The binder covers a face of Gp41 from Naesvirus that is built mostly of β-strands, with loops at its margins. Exposed backbone and charged side chains lie beside a patch of hydrophobic ones. The binder is an antibody Fv, and numbering runs sequentially along each chain shown, not by an antibody scheme.

Target sequence: MSRFRTVEVAMKGSQRTDGQKCYAVCFAGNEPLEVRVKQPRGWYTLWLQGEPFKNRIAMDAIKAARAA

Starting design: VH: QVQLQQPGAELVMPGASVKLSCKASGYTFTDYYMHWVKQRPGEGLEWIGEIYPGDGKTNDNQKFKGKATLTVDKSSSTAYMQLSSLTSEDSAVYYCARNRDGGTKYLNLAYWGQGTSVTVSS VL: DIQMTQSPSSLSASLGGKVTITCKASQDIKYRLAWYQHKPGKGPRLLIHYAALLQPGIPSRFSGSGSGRDYSFSISNLEPVDIATYYCLQYRSDRTFGAGTKLELK

Modelled complex:
């Protein structure tokens, strides 16, 4: 089995009026590697390991993915 | 669907310049880094550089400074690479390729054109 | 800049067999490694990203692993369609391809 996995979670986006968005969190074991969000026109990377967090959404997505 | 369309072939004279095109469709052109990659006959793949169509800023492999110039036309969703002062060393297949995701430059090249074969005639 | 050393340069293997290709980076690339299949006349095809994550639609007989500077790629249950050249790509800092591995079937 691969020790790498992707967990998809549904959460509200960064704006108060956002509905549910699909976030994908990729792990190596317990270590988060990336957080992505699916937008209507394609995927966007919100955070990569080794980069500072730009807002709380990526941190919240990691937390939600760990709880799943 | 993401598509990157490139002309199949270009025949050019030594010392001249050529402007290769890569027409993008199926996504928001301005949000994703575009890359160019060179492959000479019988050789491997070599990264030339990248451009962010949203602001036109480039990051080029030092080896290709003065040889390759990357530009975009946002209105036609087309990326360009101009190769200058052509020699036989520039005879190669040139690919355009798009970053996997928008919003960052630190990603792999997930979508590729079919390549343009450039032949510099002697 | 980051150098990539890919081994071997060529392989010959039997149908149904397994092959393993390695790439070693000159510095820690923190899983930012992709594997590509390249056939003549076509653009390269992304198989694996982040060292081990298969792209959608890629058969599970392709696999990747590794960490730090050392990464591996394997194809099991080899098929004639797997005849191609395979490349690793580091994308931690700029982009550097390995030199490639040509795969032939016996």
């Amino acid at each position: 089995m691969s020790r790498f996995r992707t967990v998809e979670v549904a959460m509200k986006g960064s704006q108060r009026t956002d509905g549910q968005k699909c976030y994908a969190v990729c792990f190596a074991g317990n270590e988060p590697l990336e957080v992505r969000v699916k937008q209507p026109r394609g995927w966007y990377t919100l955070w990569l390991q080794g980069e500072p967090f730009k807002n709380r959404i990526a941190m919240d997505a990691i937390k939600a993915a760990r709880a799943a | 669907q993401v598509q990157l369309q490139q002309p199949g072939a270009e025949l050019v004279m030594p010392g001249a310049s050529v402007k290769l095109s890569c027409k993008a469709s199926g996504y928001t052109f301005t949000d994703y880094y575009m890359h160019w990659v060179k492959q000479r006959p019988g050789e491997g793949l070599e990264w030339i550089g990248e451009i962010y169509p949203g602001d036109g800023k480039t990051n080029d492999n030092q080896k290709f400074k003065g040889k390759a110039t990357l530009t975009v036309d946002k209105s036609s969703s087309t990326a360009y690479m101009q190769l200058s002062s052509l020699t036989s060393e520039d005879s190669a297949v040139y690919y355009c390729a798009r970053n996997r995701d928008g919003g960052t430059k630190y990603l792999n090249l997930a979508y590729w054109g079919q390549g343009t074969s450039v032949t510099v005639s002697s | 800049d980051i150098q990539m050393t890919q081994s071997p340069s060529s392989l010959s293997a039997s149908l149904g067999g397994k092959v393993t290709i390695t790439c070693k980076a000159s510095q820690d690339i923190k899983y930012r490694l992709a594997w590509y299949q390249h056939k003549p006349g076509k653009g390269p095809r992304l198989l694996i990203h982040y060292a081990a994550l298969l792209q959608p639609g890629i058969p599970s007989r392709f696999s990747g692993s590794g960490s730090g500077r050392d990464y591996s790629f394997s194809i099991s249950n080899l098929e004639p369609v797997d005849i191609a050249t395979y490349y690793c790509l580091q994308y931690r800092s700029d982009r550097t391809f390995g030199a490639g591995t040509k795969l032939e079937l016996k």

At the start, heavy-chain CDR-H3 lies along the target strand W43 to T45 and reaches the neighboring E34 and R36, while CDR-H1 rests on target Y44. Light-chain loops cover target F4, C26 and L33. All structures and outcomes here come from a structure prediction model, and real binding may differ. Each variant is compared with the baseline, the best design up to that point.

## Variant 1: heavy-chain 100 and 107

Heavy-chain R100→K with L107→I is predicted to impair binding severely. In the baseline, R100 forms a salt bridge with target E34, hydrogen-bonds to T45 and lies against R36 despite their like charge. L107 only grazes target T45 and L48. The variant has no reliable pose to inspect, but lysine may lack the reach and broad hydrogen-bonding head needed to replace arginine.

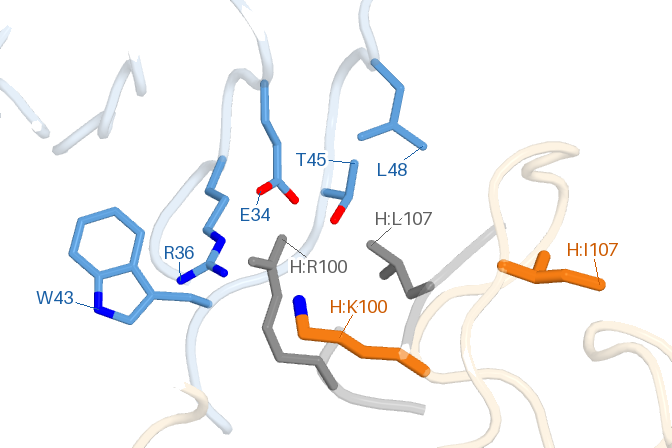
Heavy-chain R100→K and L107→I near target E34, R36, T45 and L48, with old side chains gray, new ones orange and target residues blue. Here and below, any dashes link polar atoms that lie close in one sampled model; a bond that most other predictions lack is treated as absent in the text.

## Variant 2: heavy-chain 102, light-chain 32

A large loss of binding is predicted for heavy-chain G102→V with light-chain R32→N. G102 pairs its backbone with that of target W43 and T45, and R32 hydrogen-bonds to the backbone of target Q49. The model cannot place this variant with confidence. Branched valine might crowd the backbone pairing, or asparagine might be too short to reach Q49.

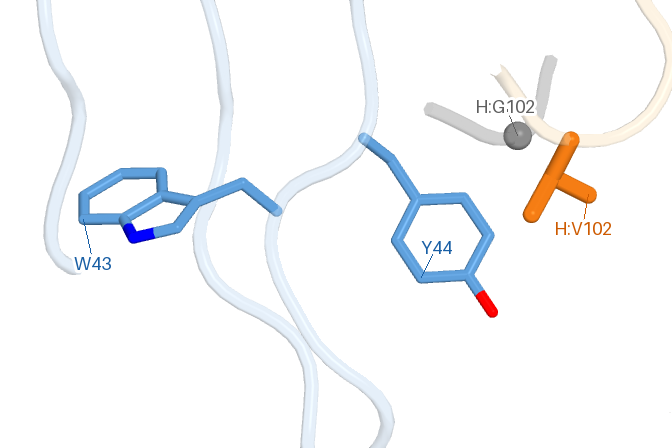
Heavy-chain G102→V beside target W43 and Y44.

## Variant 3: heavy-chain 100, light-chain 32

Together, heavy-chain R100→S and light-chain R32→M are predicted to impair binding greatly, and no dependable pose emerges. Serine cannot form a salt bridge with target E34, and methionine's side chain cannot donate a hydrogen bond to target Q49. Either loss could be responsible.

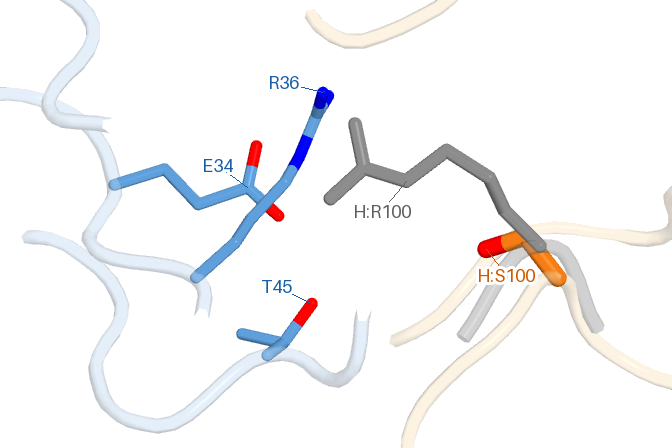
Heavy-chain R100→S with target E34, R36 and T45.

## Variant 4: heavy-chain 104 and 108

Heavy-chain T104→K with N108→S is predicted to improve binding greatly. T104 rests only on target T45. K104 keeps that contact, extends along L48 and E51, and forms a salt bridge with E51. Lysine suits such a spot because its hydrocarbon stem can pack while its tip meets an acid. Position 108 has no steady target contact either way, so K104 is the likelier cause, though it is not isolated. Both substitutions enter the baseline.

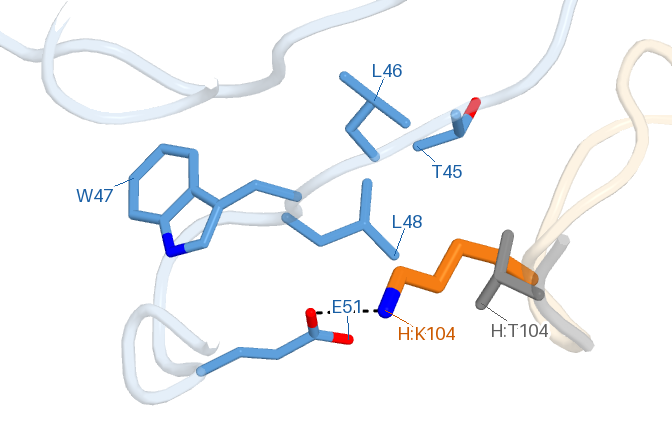
Heavy-chain T104→K with target T45, L48 and E51.

## Variant 5: light-chain 31 and 53

With light-chain Y31→R and L53→G, binding is predicted to be badly impaired. In the new baseline, Y31 hydrogen-bonds to target R3 and covers F4 and L33, while L53 sits on target F4 and C26. The variant's pose is uncertain. Plausibly, glycine uncovers the hydrophobic patch and arginine brings an unfavorable positive charge near R3.

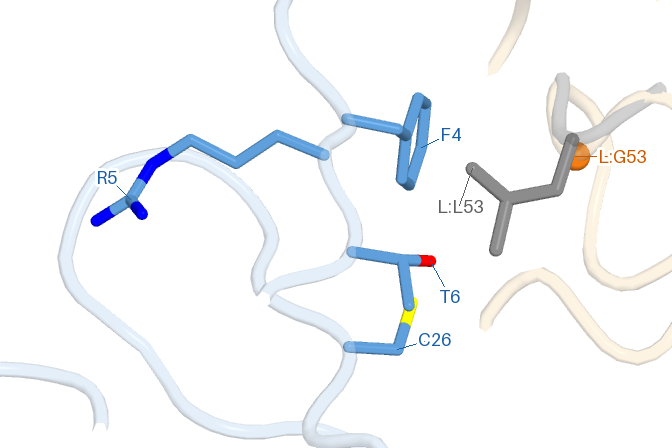
Light-chain L53→G, laid onto the earlier design's pose, with target F4, T6 and C26.

## Variant 6: heavy-chain 31 and 104

Heavy-chain D31→N with K104→S is predicted to impair binding sharply. N31 preserves the hydrogen bond and packing that D31 makes with target Y44. S104 still touches target T45 but gives up L48 and the E51 salt bridge, which supports a role for the lysine. However, heavy-chain Y32 also loses its hold on target W43 and Y44, so the damage extends beyond position 104.

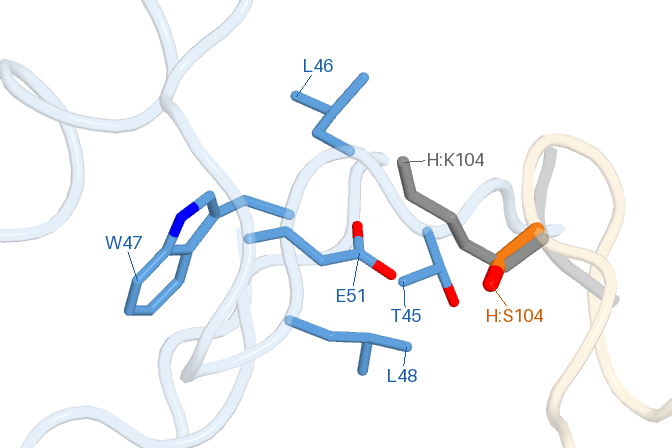
Heavy-chain K104→S with target T45, L48 and E51.

## Variant 7: heavy-chain 101 and 104

The pair heavy-chain D101→W and K104→Y is predicted to impair binding heavily. D101 forms a salt bridge with target R36, hydrogen-bonds to T45 and nestles against W43 and Y44. No convincing complex is modelled for the variant. Two bulky rings replace the charges that pair with target R36 and E51, so lost salt bridges and crowding are both possible causes.

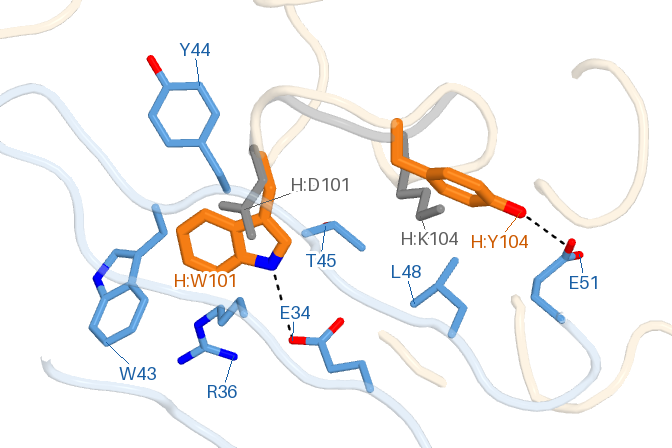
Heavy-chain D101→W and K104→Y with target R36, W43, T45 and E51.

## Variant 8: heavy-chain 100 and 101

Heavy-chain R100→K with D101→E brings a large predicted loss of binding, again without a trustworthy pose. Both charges are preserved, but the groups that would meet target E34, R36 and T45 change in shape or reach. This suggests that the polar network depends on geometry as well as charge.

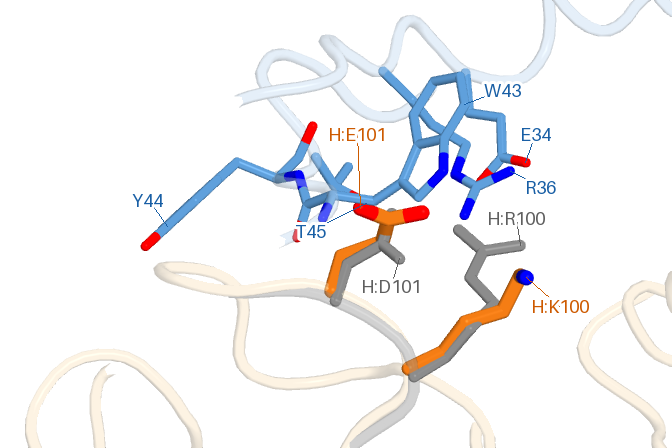
Heavy-chain R100→K and D101→E, laid onto the earlier design's pose, with target E34, R36 and T45.

## Variant 9: heavy-chain 107, light-chain 53

Combining heavy-chain L107→K with light-chain L53→V is predicted to impair binding strongly. K107 trades leucine's packing on target L48 for a salt bridge with E34 and contacts with T45. Meanwhile heavy-chain R100 loses its hydrogen bond to T45, and D101 ends up near the like-charged E34. The shorter V53 leaves target F4 and only brushes T6 and C26. An added salt bridge apparently cannot offset a disturbed network and thinner hydrophobic cover.

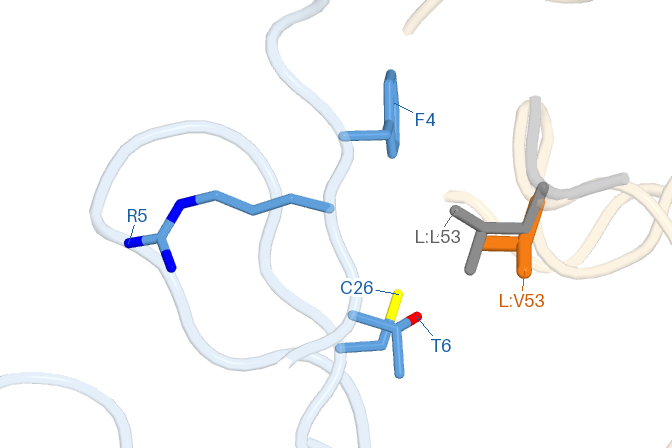
Light-chain L53→V with target F4, T6 and C26.

## Variant 10: heavy-chain 26, light-chain 52

Heavy-chain G26→Y with light-chain A52→T leaves predicted binding essentially unchanged. Position 26 only skims target R41 as either residue, and T52 rests on target F4 as alanine does. Both sites seem to have spare room, but filling it gains nothing, and the baseline stays.

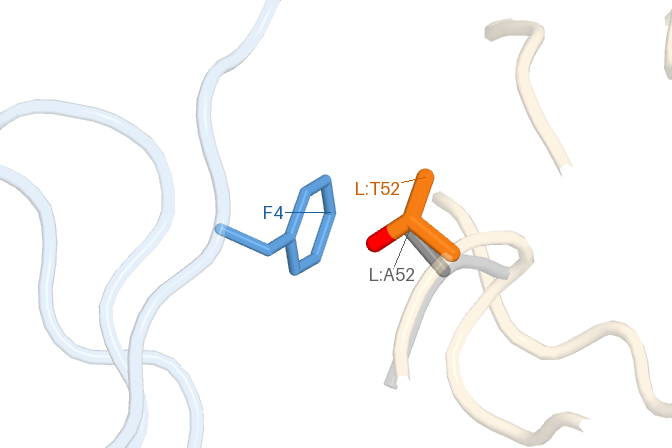
Light-chain A52→T beside target F4.

## Variant 11: light-chain 50 and 51

For light-chain Y50→L with A51→S, predicted binding stays about level. L50 keeps tyrosine's contact with target L33 and adds packing on E34, so a ring seems dispensable here. S51 loses a faint contact with target F4. Light-chain Y31 also comes off F4, while heavy-chain L107 gains target T45. These shifts may cancel, and neither substitution is kept.

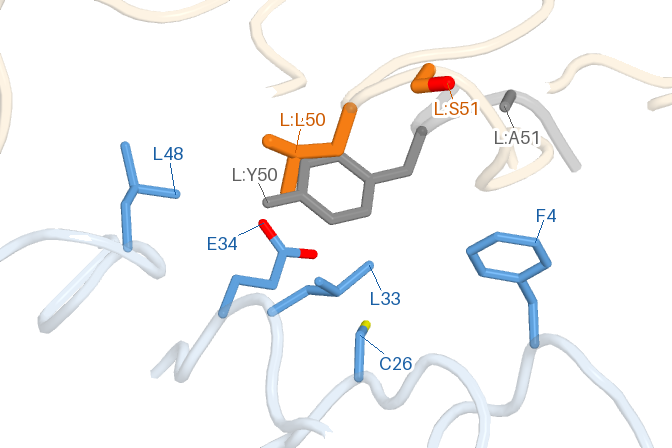
Light-chain Y50→L and A51→S with target F4, L33 and E34.

## Variant 12: heavy-chain 101 and 104

Heavy-chain D101→F with K104→T is predicted to impair binding severely, leaving no credible pose. Phenylalanine can make neither aspartate's salt bridge with target R36 nor its side-chain hydrogen bond, and threonine gives up the pairing with target E51. Because the starting design has a modelled pose with T104, suspicion falls mainly on F101.

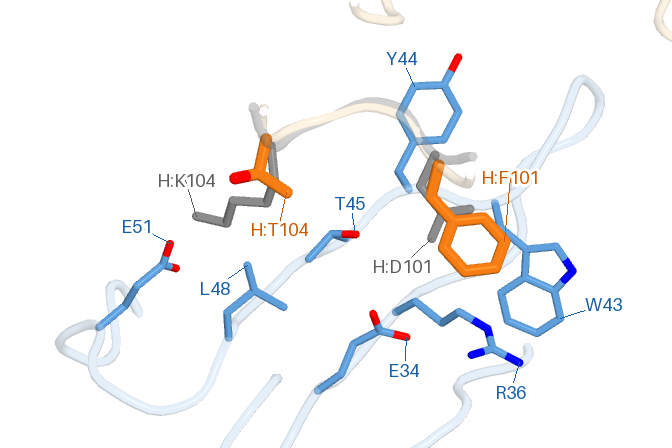
Heavy-chain D101→F and K104→T with target R36, W43, T45 and E51.

## Variant 13: heavy-chain 100, light-chain 31

Binding is predicted to be much impaired by heavy-chain R100→K with light-chain Y31→F. K100 loses arginine's bonds to target E34 and T45 yet remains near the positive R36, and heavy-chain D101 now lies near the negative E34. F31 keeps target F4 but loses L33 and, lacking a hydroxyl, the hydrogen bond to R3. The lysine appears to bear the cost of its charge without the benefit, which may also apply to variants 1 and 8.

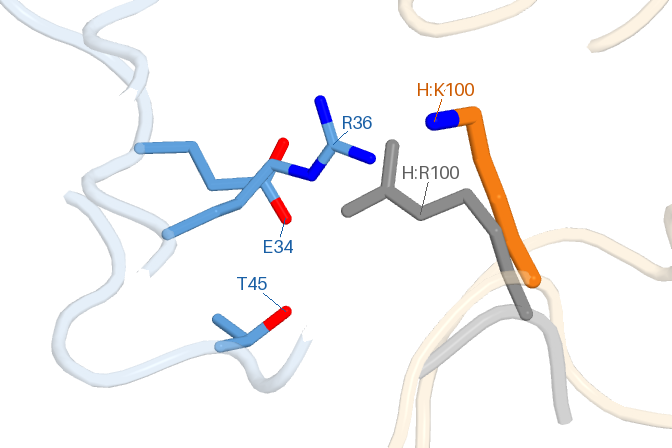
Heavy-chain R100→K with target E34, R36 and T45.

## Variant 14: heavy-chain 28 and 31

Heavy-chain T28→V with D31→N is predicted to impair binding. Valine matches threonine's shape but has no hydroxyl, and a hydrogen bond to target R41 gives way to simple packing. N31 again keeps its contacts with target Y44. The lost bond is the visible explanation, though removing a negative charge near R41 could also matter.

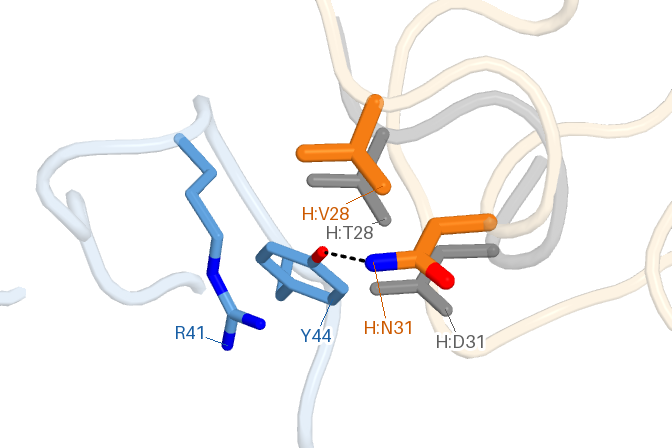
Heavy-chain T28→V and D31→N with target R41 and Y44.

## Variant 15: heavy-chain 105 and 106

Heavy-chain K105→R with Y106→L is predicted to improve binding. Position 105 has no steady target contact before or after, and position 106 only grazes target L48 in both designs. These contacts do not explain the gain, although an effect on the shape of CDR-H3 is possible. Both substitutions join the baseline.

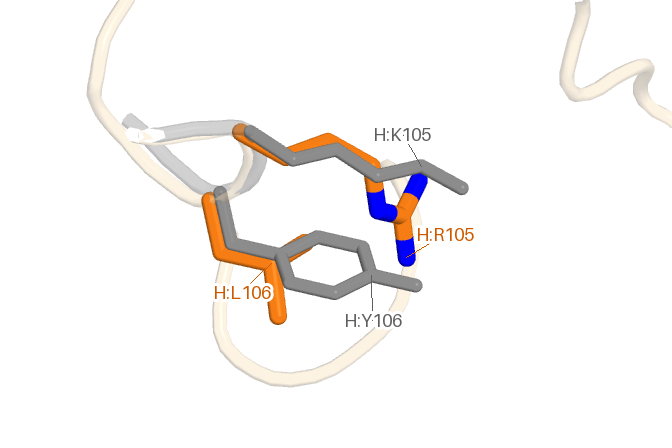
Heavy-chain K105→R and Y106→L, with no target residue close enough to be drawn.

## Variant 16: heavy-chain 107, light-chain 50

The model predicts that heavy-chain L107→I with light-chain Y50→M impairs binding. I107 retains only a slight touch of target L48, where leucine packs. M50 covers target L33 and L48 but loses the hydrogen bond to E34 that Y50 makes in this baseline. CDR-H1 also rearranges its bonds around target R41 and W43. Since L50 is tolerated in variant 11, the missing tyrosine may not be the whole explanation.

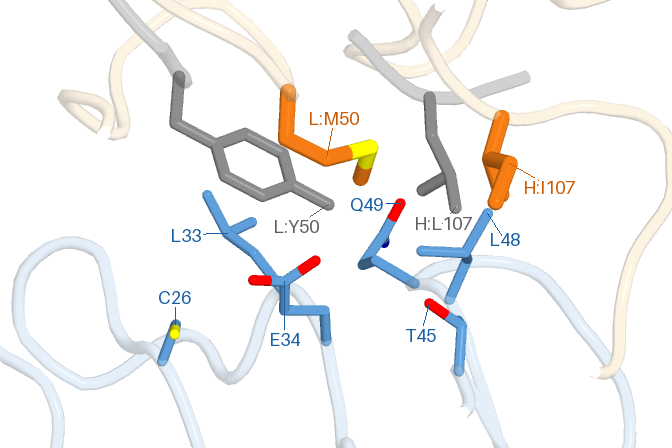
Heavy-chain L107→I and light-chain Y50→M with target L33, E34, T45 and L48.

## Variant 17: heavy-chain 28 and 100

Heavy-chain T28→Q with R100→Y is predicted to impair binding by a wide margin. Y100 packs against and hydrogen-bonds to target R36, but the links to E34 and T45 disappear. Q28 only leans on target R41, and the hydrogen bonds from heavy-chain Y27 to R41 and from light-chain Y50 to E34 are also lost. Relieving the like-charge pairing with R36 seems not to repay these losses.

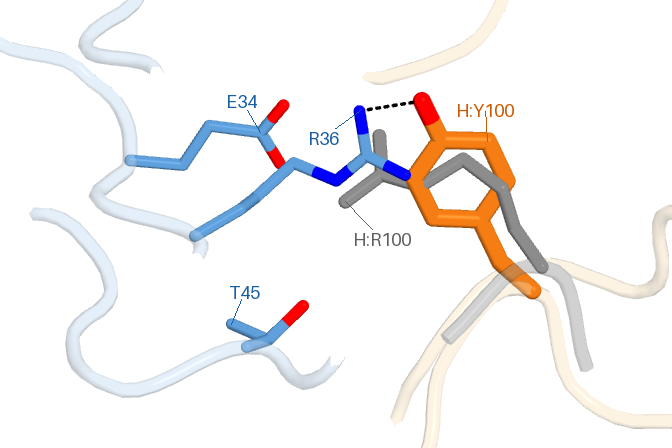
Heavy-chain R100→Y with target E34, R36 and T45.

## What this target wants

The best design is variant 15, carrying heavy-chain T104→K, K105→R, Y106→L and N108→S. Its interface is modelled with confidence, and its predicted binding is greatly improved over the start.

Final design: VH: QVQLQQPGAELVMPGASVKLSCKASGYTFTDYYMHWVKQRPGEGLEWIGEIYPGDGKTNDNQKFKGKATLTVDKSSSTAYMQLSSLTSEDSAVYYCARNRDGGKRLLSLAYWGQGTSVTVSS VL: DIQMTQSPSSLSASLGGKVTITCKASQDIKYRLAWYQHKPGKGPRLLIHYAALLQPGIPSRFSGSGSGRDYSFSISNLEPVDIATYYCLQYRSDRTFGAGTKLELK

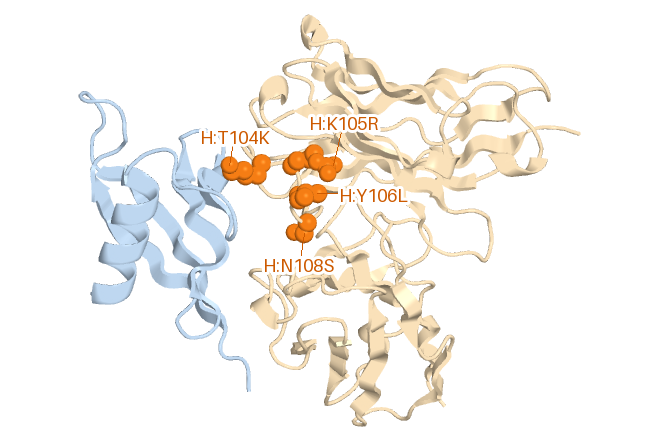
The final complex, with the target pale blue, the binder pale orange and side chains that differ from the start as orange spheres.

Because substitutions come in pairs, each position's role is an inference. The predictions favor a precisely fitted CDR-H3, with heavy-chain R100 for target E34 and T45, the short acid D101 for target R36, and G102 against the target's backbone. They also favor the long, positive K104 reaching target E51, and L107 on target L48. Heavy-chain R105, L106 and S108 accompany gains without an evident role in contact.

Around this core, the predictions favor heavy-chain T28 hydrogen-bonding to target R41, with D31 and Y32 on target Y44. On the light chain, they favor Y31 and L53 over the hydrophobic patch around target F4, R32 reaching the backbone of target Q49, and tyrosine or perhaps leucine at position 50 on target L33. Heavy-chain 26 and light-chain 51 and 52 appear more forgiving.

The changes to avoid, by these predictions, are replacing heavy-chain R100 or D101 even with the same charge, putting a short or aromatic residue at 104, adding a positive charge at 107, and shrinking light-chain L53.